# Swapping residues in an antibody against RsfS

The target is ribosomal silencing factor RsfS, from Pseudomonadota: MTDLEHILSSLDDMKGVDITPLDVSTLTSITDHMVIVTGKNTRHTRSMMLALIDLYPSLTCGKPVIEGDDYNEWILVNFGDVIVHIMLAHVRDYYAIEKLWSKDL

The starting antibody Fv, with heavy and light chains each numbered sequentially: VH: QVQLVQSGAEVKKPGSSVKVSCRASGGDFSESEFSWVRQAPGQGLEWMGGIIPLFGVIHYAQKFQGRVTITADASTSTAYMELSSLRSEDTAVYYCARKELNLFGLGTDPLSHFAYWGQGTLVTVSS VL: AIRMTQSPSSVSASVGDRVTITCRASQSISRYLAWYQQKPGKAPKLLIYSASSLQSGVPSRFSGSGSGTDFTLTISSLQPEDFATYYCQQDYSLPVTFGPGTKVDIK

The predicted pose of the binder on its target:
């Protein structure tokens, strides 16, 4: 399985809401994929983060860089070639970052 | 070290347009949210809209929908706000404000706040 | 849109006084509340973000509290440079909205 496939499977197992993988490799050089997922509350967002941290031994990358885990309202889990955005629904709606990939609409 | 420098004051006739620039220095321009906020003489602050250049995400306040155009040019690190069909009630100081977003794990919380403001641009609409 | 109100609309106070300004949101905004200070002819200056976090470089006499719908800015000992207008602002949901302002005047 690719690193992306491992990450998506882990988020699905954790009951992440609206898991949206986005290929951003043609839009930026910073990463290849962004994964956007909604957590139901800050406990759920944190639980998904912890599940992702536990994945790194099974991935081709090292330990991820974590941001936003003080308040767990928007957590960034950066594996390098894949960056996961774990967001509460209202945060996801505010920033609407997946619109970048729907720019033709 | 982050700075926002806006274009100079303008005097405009009703029915015309104005385009205000906001040049940013410091930080990562594309990973920022830029908002435009205006203040009429003696009045409070009114959000007009904002842009996140990296994502191309643009939001407009409903009041200004159809009259405001917000853009960004990453090559010059400049955000723009254009307001068309100007009326006398559009006389105001126009501010740009910036959140630095941490989208790629550069050591700050992804949730951010408008810590940086331009000096303001007075737009006077008179006949 | 989330309406923000402030109380009082103005206050006259002396140097050294404790000043309390309240802000109310029309619906819960969690802790997504900022406080700004604005002096005439100047841009707003961020004082408090996330309801209670003090912005870098802001004197510790400023403090914020609250969550949900009710928020408070406190100036523990008013200084001459604190005479200004203060705004609350929410960014919980779009559109971003500000309170109407509270003017703090010298008595």
């Amino acid at each position: 399985m690719t690193d992306l496939e491992h990450i998506l499977s882990s988020l699905d197992d954790m009951k992440g809401v609206d898991i949206t993988p986005l290929d951003v490799s043609t839009l930026t050089s910073i990463t290849d994929h962004m994964v956007i997922v909604t957590g139901k509350n800050t406990r759920h967002t944190r639980s998904m983060m912890l599940a992702l941290i536990d994945l790194y031994p099974s991935l081709t990358c090292g330990k991820p860089v974590i941001e936003g885990d003080d308040y767990n309202e928007w957590i960034l889990v950066n594996f390098g070639d894949v960056i996961v955005h774990i967001m509460l629904a209202h945060v996801r709606d505010y920033y609407a970052i997946e619109k970048l990939w729907s720019k033709d609409l | 070290q982050v700075q926002l420098v806006q274009s100079g004051a303008e005097v405009k006739k009703p029915g015309s347009s104005v385009k205000v620039s906001c040049r940013a220095s410091g930080g990562d321009f594309s990973e920022s949210e830029f908002s435009w906020v205006r203040q009429a003489p003696g009045q409070g602050l009114e959000w007009m809209g904002g842009i996140i250049p990296l994502f191309g995400v643009i939001h407009y306040a409903q009041k200004f929908q159809g009259r405001v155009t917000i853009t960004a040019d990453a090559s010059t690190s400049t955000a723009y706000m254009e307001l068309s069909s100007l009326r006398s009630e559009d006389t105001a100081v126009y501010y740009c404000a910036r959140k630095e977003l941490n989208l790629f794990g550069l050591g700050t919380d992804p949730l951010s706040h408008f810590a940086y403001w331009g000096q303001g641009t007075l737009v006077t609409v008179s006949s | 849109a989330i309406r923000m109100t402030q109380s009082p609309s103005s206050v006259s106070a002396s140097v050294g006084d404790r000043v309390t300004i309240t802000c109310r949101a029309s619906q819960s905004i969690s802790r997504y509340l900022a406080w700004y200070q604005q002096k005439p002819g100047k841009a707003p200056k961020l004082l408090i973000y996330s309801a209670s976090s003090l912005q870098s470089g802001v004197p510790s006499r400023f403090s914020g509290s609250g969550s949900g719908t009710d928020f408070t800015l406190t100036i523990s000992s008013l200084q001459p440079e604190d005479f200004a207008t203060y705004y609350c602002q929410q960014d919980y949901s779009l559109p971003v909205t500000f309170g109407p302002g509270t003017k703090v005047d010298i008595k």

Every structure and binding change here comes from computational prediction, with nothing measured in a lab.

## Heavy L111H

What happens when histidine replaces leucine in CDR-H3? The swap is expected to help a great deal. Heavy Leu111 rests against target Trp74. Histidine keeps that contact and also reaches target Tyr95, touching and hydrogen-bonding to it. A ring with polar nitrogens plausibly suits this aromatic patch better than plain hydrocarbon. This variant becomes the working design.

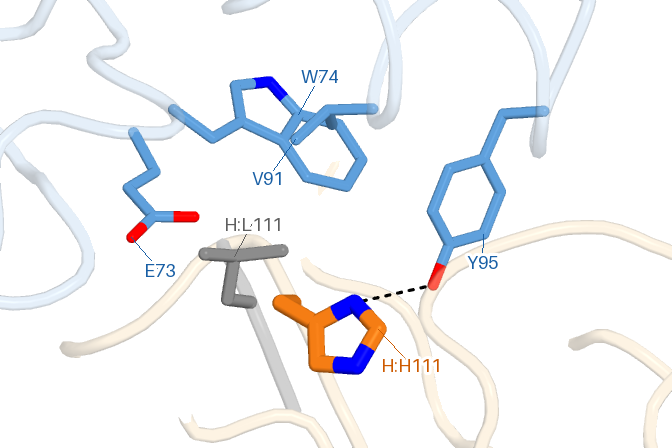
Heavy L111H near target Trp74 and Tyr95, with the old side chain gray, the new one orange and target residues blue. Here and below, any dashes link polar atoms that lie close in one sampled model; some don't hold up in repeat predictions, and the text doesn't count them.

## Heavy L103F

How does phenylalanine compare with leucine elsewhere in CDR-H3? It is expected to help. Heavy Leu103 lies against target Trp74 and His85, with a backbone hydrogen bond to the latter. Phenylalanine preserves all this and extends to target Ile97, suggesting that the broader ring fills the space better. The swap joins L111H in the working design.

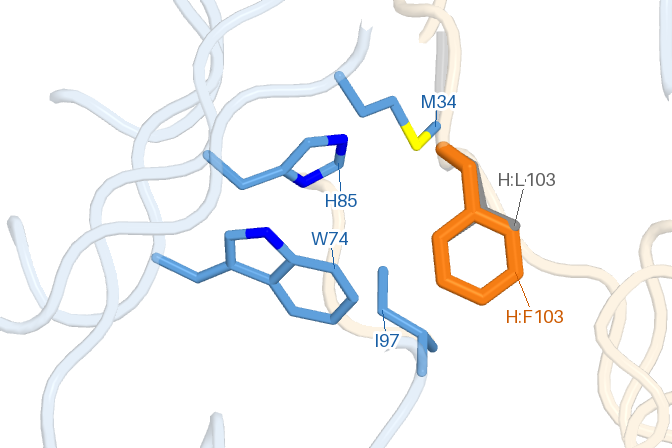
Heavy L103F with target Met34, Trp74, His85 and Ile97.

## Heavy I58T

Does a polar threonine in CDR-H2 make a difference? Predicted binding stays about the same. Heavy Ile58 has no consistent contact with the target, while Thr58 hydrogen-bonds to target Lys99. That bond uses the backbone, so it needs no threonine side chain. The working design keeps isoleucine.

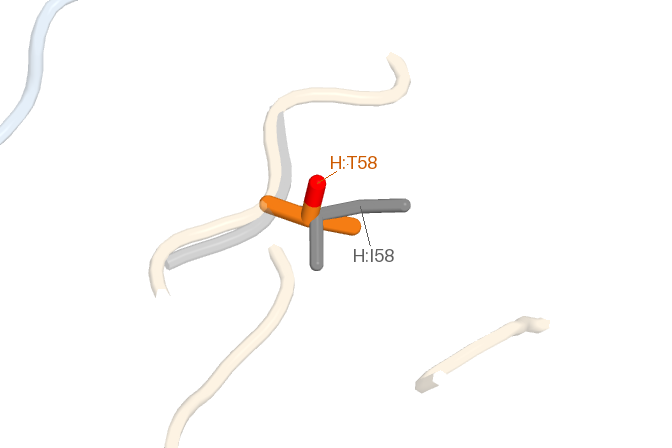
Heavy I58T, with no target residue close enough to draw.

## Heavy L54M

What about trading leucine for methionine in CDR-H2? This is expected to hurt badly. Heavy Leu54 only grazes target Leu27, and methionine just brushes target Leu100 instead. Such faint contacts explain little, but others change too: heavy Phe55 leaves target Met34, and hydrogen bonds from CDR-H3 to target Tyr95 and Glu67 disappear. Leucine stays.

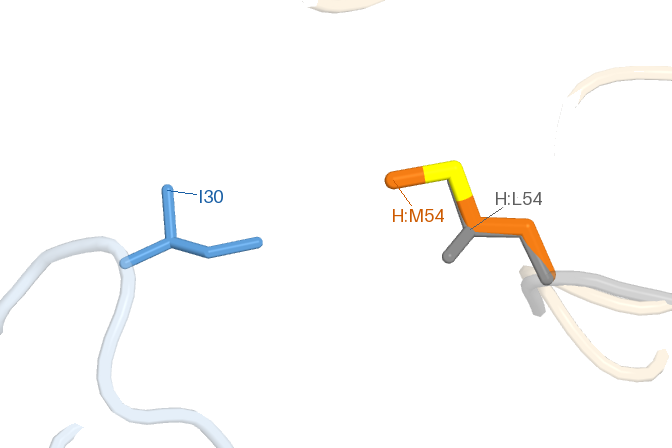
Heavy L54M near target Ile30, with the old binder laid onto the new pose.

## Heavy G56I

Can this CDR-H2 glycine take a branched side chain? The swap is expected to hurt, and is dropped. Heavy Gly56 sits just within reach of target Leu100, while isoleucine finds no lasting contact. Light Tyr92 also loses its backbone hydrogen bond to target His90. The loop may need glycine's flexibility, though the contacts don't settle it.

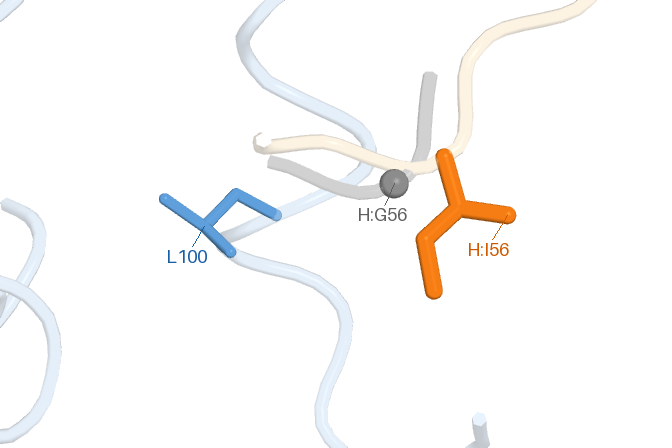
Heavy G56I beside target Leu100.

## Light S30Y

How does tyrosine fare in place of a CDR-L1 serine? It is expected to hurt severely. Light Ser30 hydrogen-bonds to Glu73 in a target loop. Tyrosine also carries a hydroxyl, but on a much longer side chain that may not fit. The variant has no reliable predicted pose, so that remains a guess. Serine is kept.

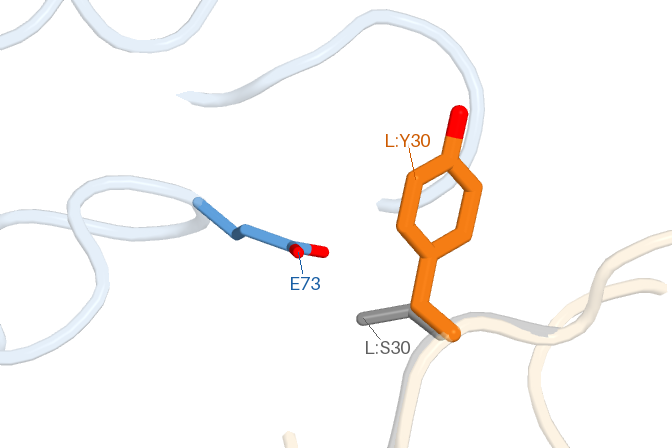
Light S30Y near target Glu73, with the variant laid onto the earlier design's pose.

## Heavy G107W

What if a CDR-H3 glycine becomes tryptophan? The change is expected to hurt greatly, and is set aside. The backbone of heavy Gly107 hydrogen-bonds to target Glu67. Tryptophan gives this up to lean on target Trp74, while heavy Lys99 and Phe104 lose their hydrogen bonds to target Tyr95 and Asn78. The bulky ring probably disturbs how the loop sits.

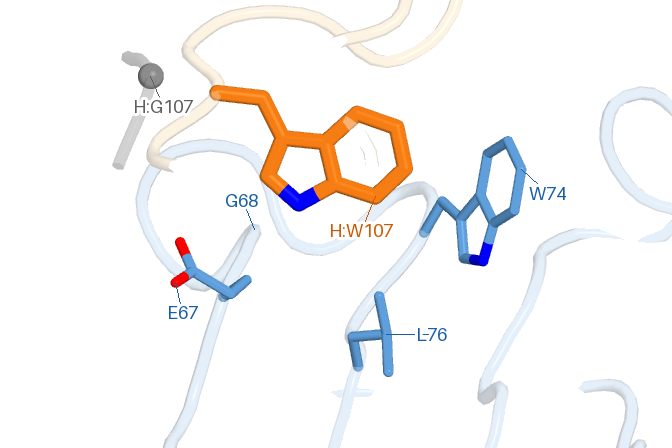
Heavy G107W with target Glu67, Gly68, Trp74 and Leu76, the old binder laid onto the new pose.

## Heavy F55V

What does a smaller hydrophobic residue do at this CDR-H2 position? Valine is expected to hurt a lot. Heavy Phe55 nestles among target Leu27, Met34, Ile97 and Trp101, a greasy pocket well suited to its ring. Valine touches target Lys99 and Leu100 instead, apparently too short to reach inside. Phenylalanine remains.

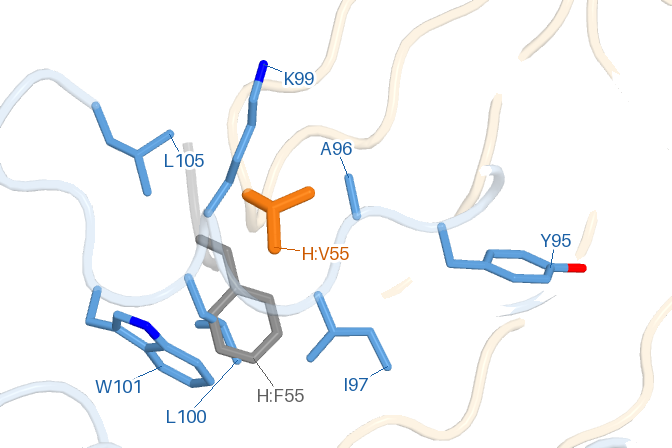
Heavy F55V with target Ile97, Lys99, Leu100 and Trp101.

## Heavy F104G

What follows from removing a CDR-H3 side chain altogether? Here it is expected to hurt sharply. Heavy Phe104 fits against target Thr28, Ile30, Thr31, Met34 and Ile83, and its backbone hydrogen-bonds to target Asn78. Glycine holds none of these contacts and the antibody shifts on the target, suggesting that the ring is an anchor. The swap is discarded.

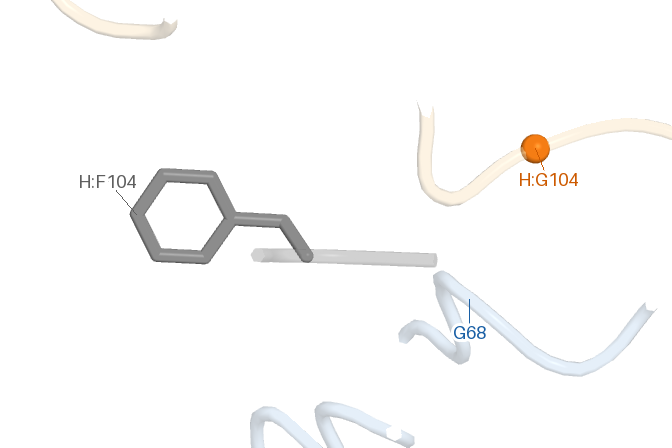
Heavy F104G near target Gly68, with the old binder laid onto the new pose.

## Heavy F55Y

Back in CDR-H2, what does adding a hydroxyl to the ring do? It is expected to hurt considerably. Heavy Tyr55 hydrogen-bonds to the backbone of target Tyr95 and touches target Ile97 and Leu100, but loses phenylalanine's contacts with target Leu27, Met34 and Trp101. Taken with valine, this suggests the pocket wants a side chain both large and nonpolar. The working design is unchanged.

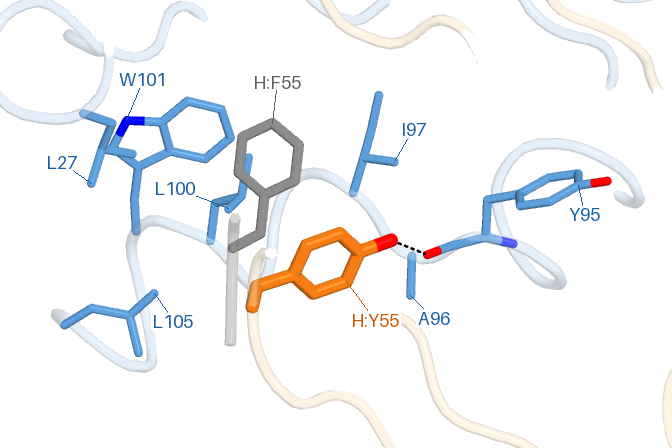
Heavy F55Y with target Leu27, Tyr95, Ile97, Leu100 and Trp101.

## Light V96L

Does one extra carbon matter in CDR-L3? The swap is expected to hurt substantially, so valine stays. Either residue at light position 96 touches Tyr94 on a target helix, so the local contact doesn't explain the result. Farther away, heavy Phe55 loses target Trp101 and light Ser30 loses target Glu73. Leucine may nudge the whole Fv out of place.

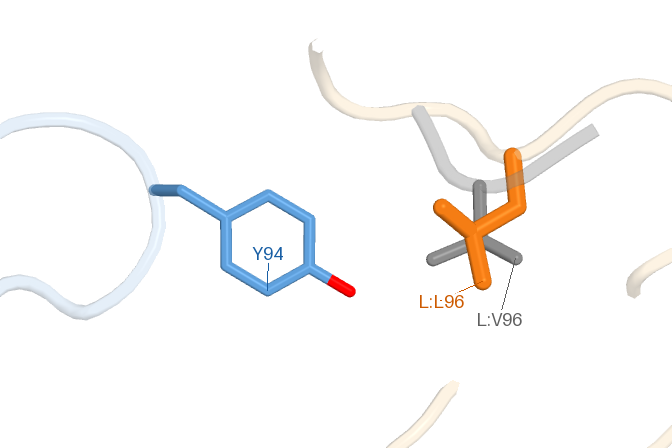
Light V96L against target Tyr94.

## Light Y92Q

How does glutamine compare with a CDR-L3 tyrosine? It is expected to hurt markedly. Light Tyr92 lies against target His90 and hydrogen-bonds to it through the backbone. Glutamine keeps the touch but not the bond, and CDR-H3 loses hydrogen bonds to target Tyr95 and Asn78. The rigid ring may hold the backbone in position. Tyrosine is retained.

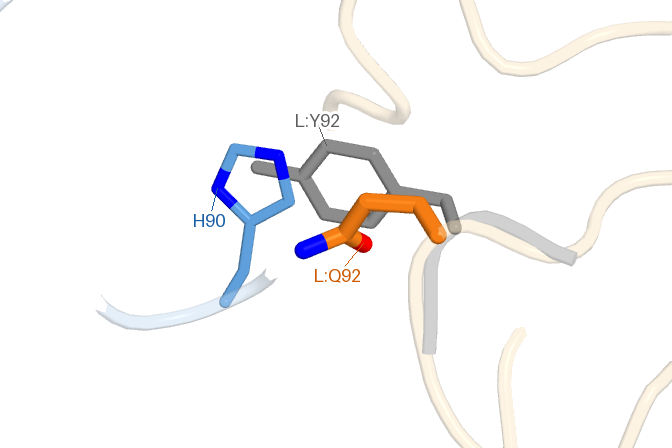
Light Y92Q beside target His90.

## Light Y32H

What happens with a smaller polar ring in CDR-L1? Histidine is expected to hurt a great deal. Like light Tyr32, it hydrogen-bonds to target Glu73 and touches target His90. However, it no longer lies snugly against Glu73, and light Tyr92 loses its bond to His90. Tyrosine's size seems to matter alongside its hydroxyl, and it stays.

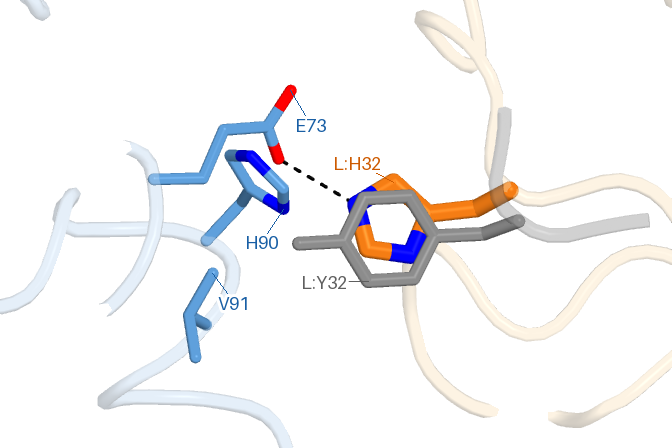
Light Y32H with target Glu73, His90 and Val91.

## Heavy L101Y

How does an aromatic ring fare in place of this CDR-H3 leucine? Tyrosine is expected to hurt badly, and is not carried forward. Heavy Leu101 offers a compact nonpolar surface to target Tyr95. Tyrosine may crowd that spot, but the variant's pose is too uncertain to show any new contacts.

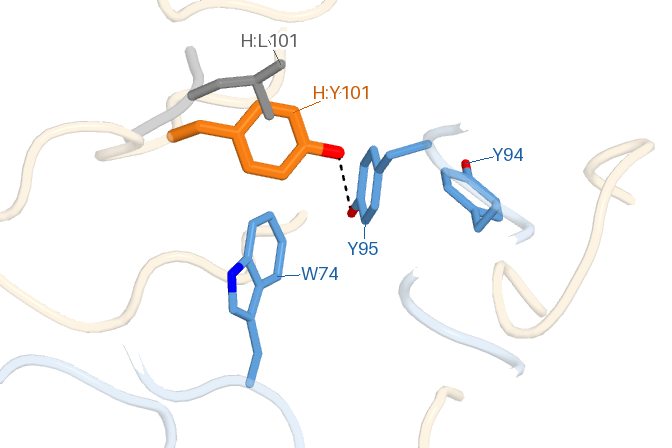
Heavy L101Y with target Trp74, Tyr94 and Tyr95.

## Heavy F103M

What does a flexible methionine do at this CDR-H3 position? It is expected to hurt severely. Heavy Phe103 spans target Trp74, His85 and Ile97, whereas methionine keeps only Trp74 and loses the backbone bond to His85. Since phenylalanine also outperforms leucine, a broad, flat shape seems to count beyond greasiness alone. The ring stays.

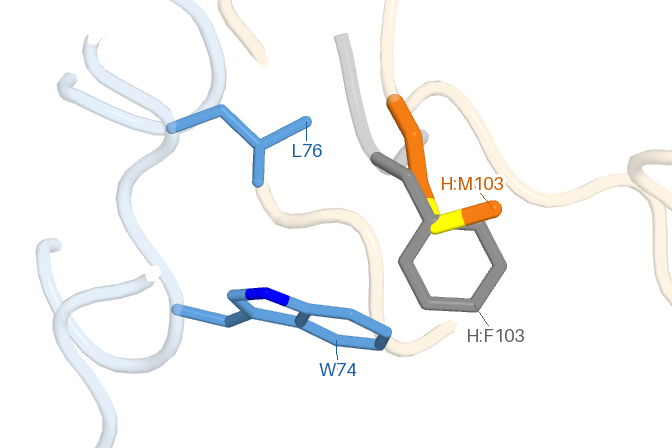
Heavy F103M with target Trp74 and Leu76, the old binder laid onto the new pose.

## Heavy E33L

What if a charged CDR-H1 residue turns hydrophobic? The swap is expected to help. Heavy Glu33 both touches and hydrogen-bonds to target Tyr94. Leucine keeps only the touch, but may benefit from not burying a charge beside the ring. Heavy Val57 also gains contact with target Ala96 and Lys99, and the backbone of heavy Ile58 bonds to that lysine. The swap enters the working design.

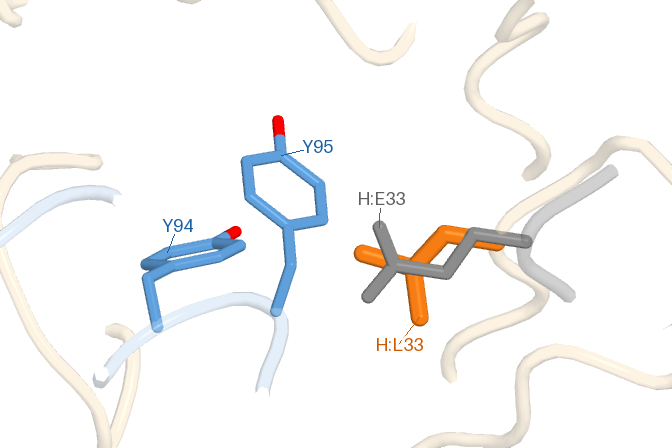
Heavy E33L with target Tyr94 and Tyr95.

## The resulting design

The best design combines heavy L111H, L103F and E33L. It is predicted to bind far better than the starting antibody, with a confidently modelled interface.

Its sequence is: VH: QVQLVQSGAEVKKPGSSVKVSCRASGGDFSESLFSWVRQAPGQGLEWMGGIIPLFGVIHYAQKFQGRVTITADASTSTAYMELSSLRSEDTAVYYCARKELNFFGLGTDPHSHFAYWGQGTLVTVSS VL: AIRMTQSPSSVSASVGDRVTITCRASQSISRYLAWYQQKPGKAPKLLIYSASSLQSGVPSRFSGSGSGTDFTLTISSLQPEDFATYYCQQDYSLPVTFGPGTKVDIK

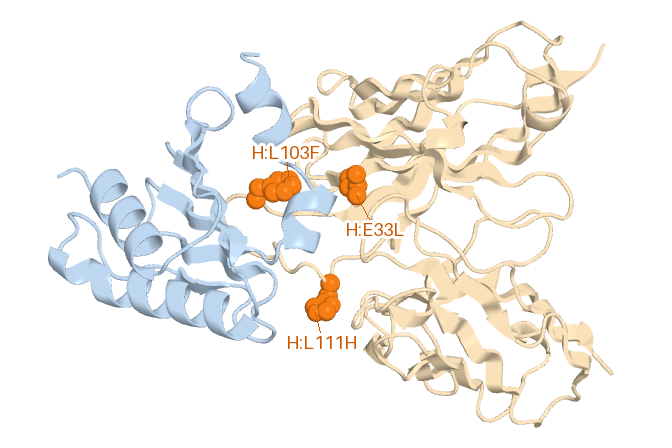
The whole final complex, with the target pale blue, the binder pale orange and side chains that differ from the start as orange spheres.

## What RsfS wants from a binder

The predictions favor phenylalanine at heavy positions 55, 103 and 104. Phe55 and Phe104 cover the largely hydrophobic surface around target Met34, while Phe103 bridges target Trp74 and Ile97. Histidine is favored over leucine at heavy 111, though in the final model it touches target Tyr71, so its early bond to target Tyr95 may not be the reason.

Around target Tyr94 and Tyr95, the models prefer compact nonpolar residues at heavy Leu33, heavy Leu101 and light Val96, with heavy Lys99 and light Asp91 supplying hydrogen bonds. Near target Glu73 and His90, they favor tyrosine at light 32 and 92 and a small serine at light 30.

The predictions argue against shrinking these aromatic residues, adding a hydroxyl to heavy Phe55, or putting bulk at heavy Gly56 and Gly107. Even mild-looking swaps such as heavy L54M and light V96L are expected to be costly. A new hydrogen bond is no guarantee of better predicted binding, and giving one up can pay when the nonpolar contact remains.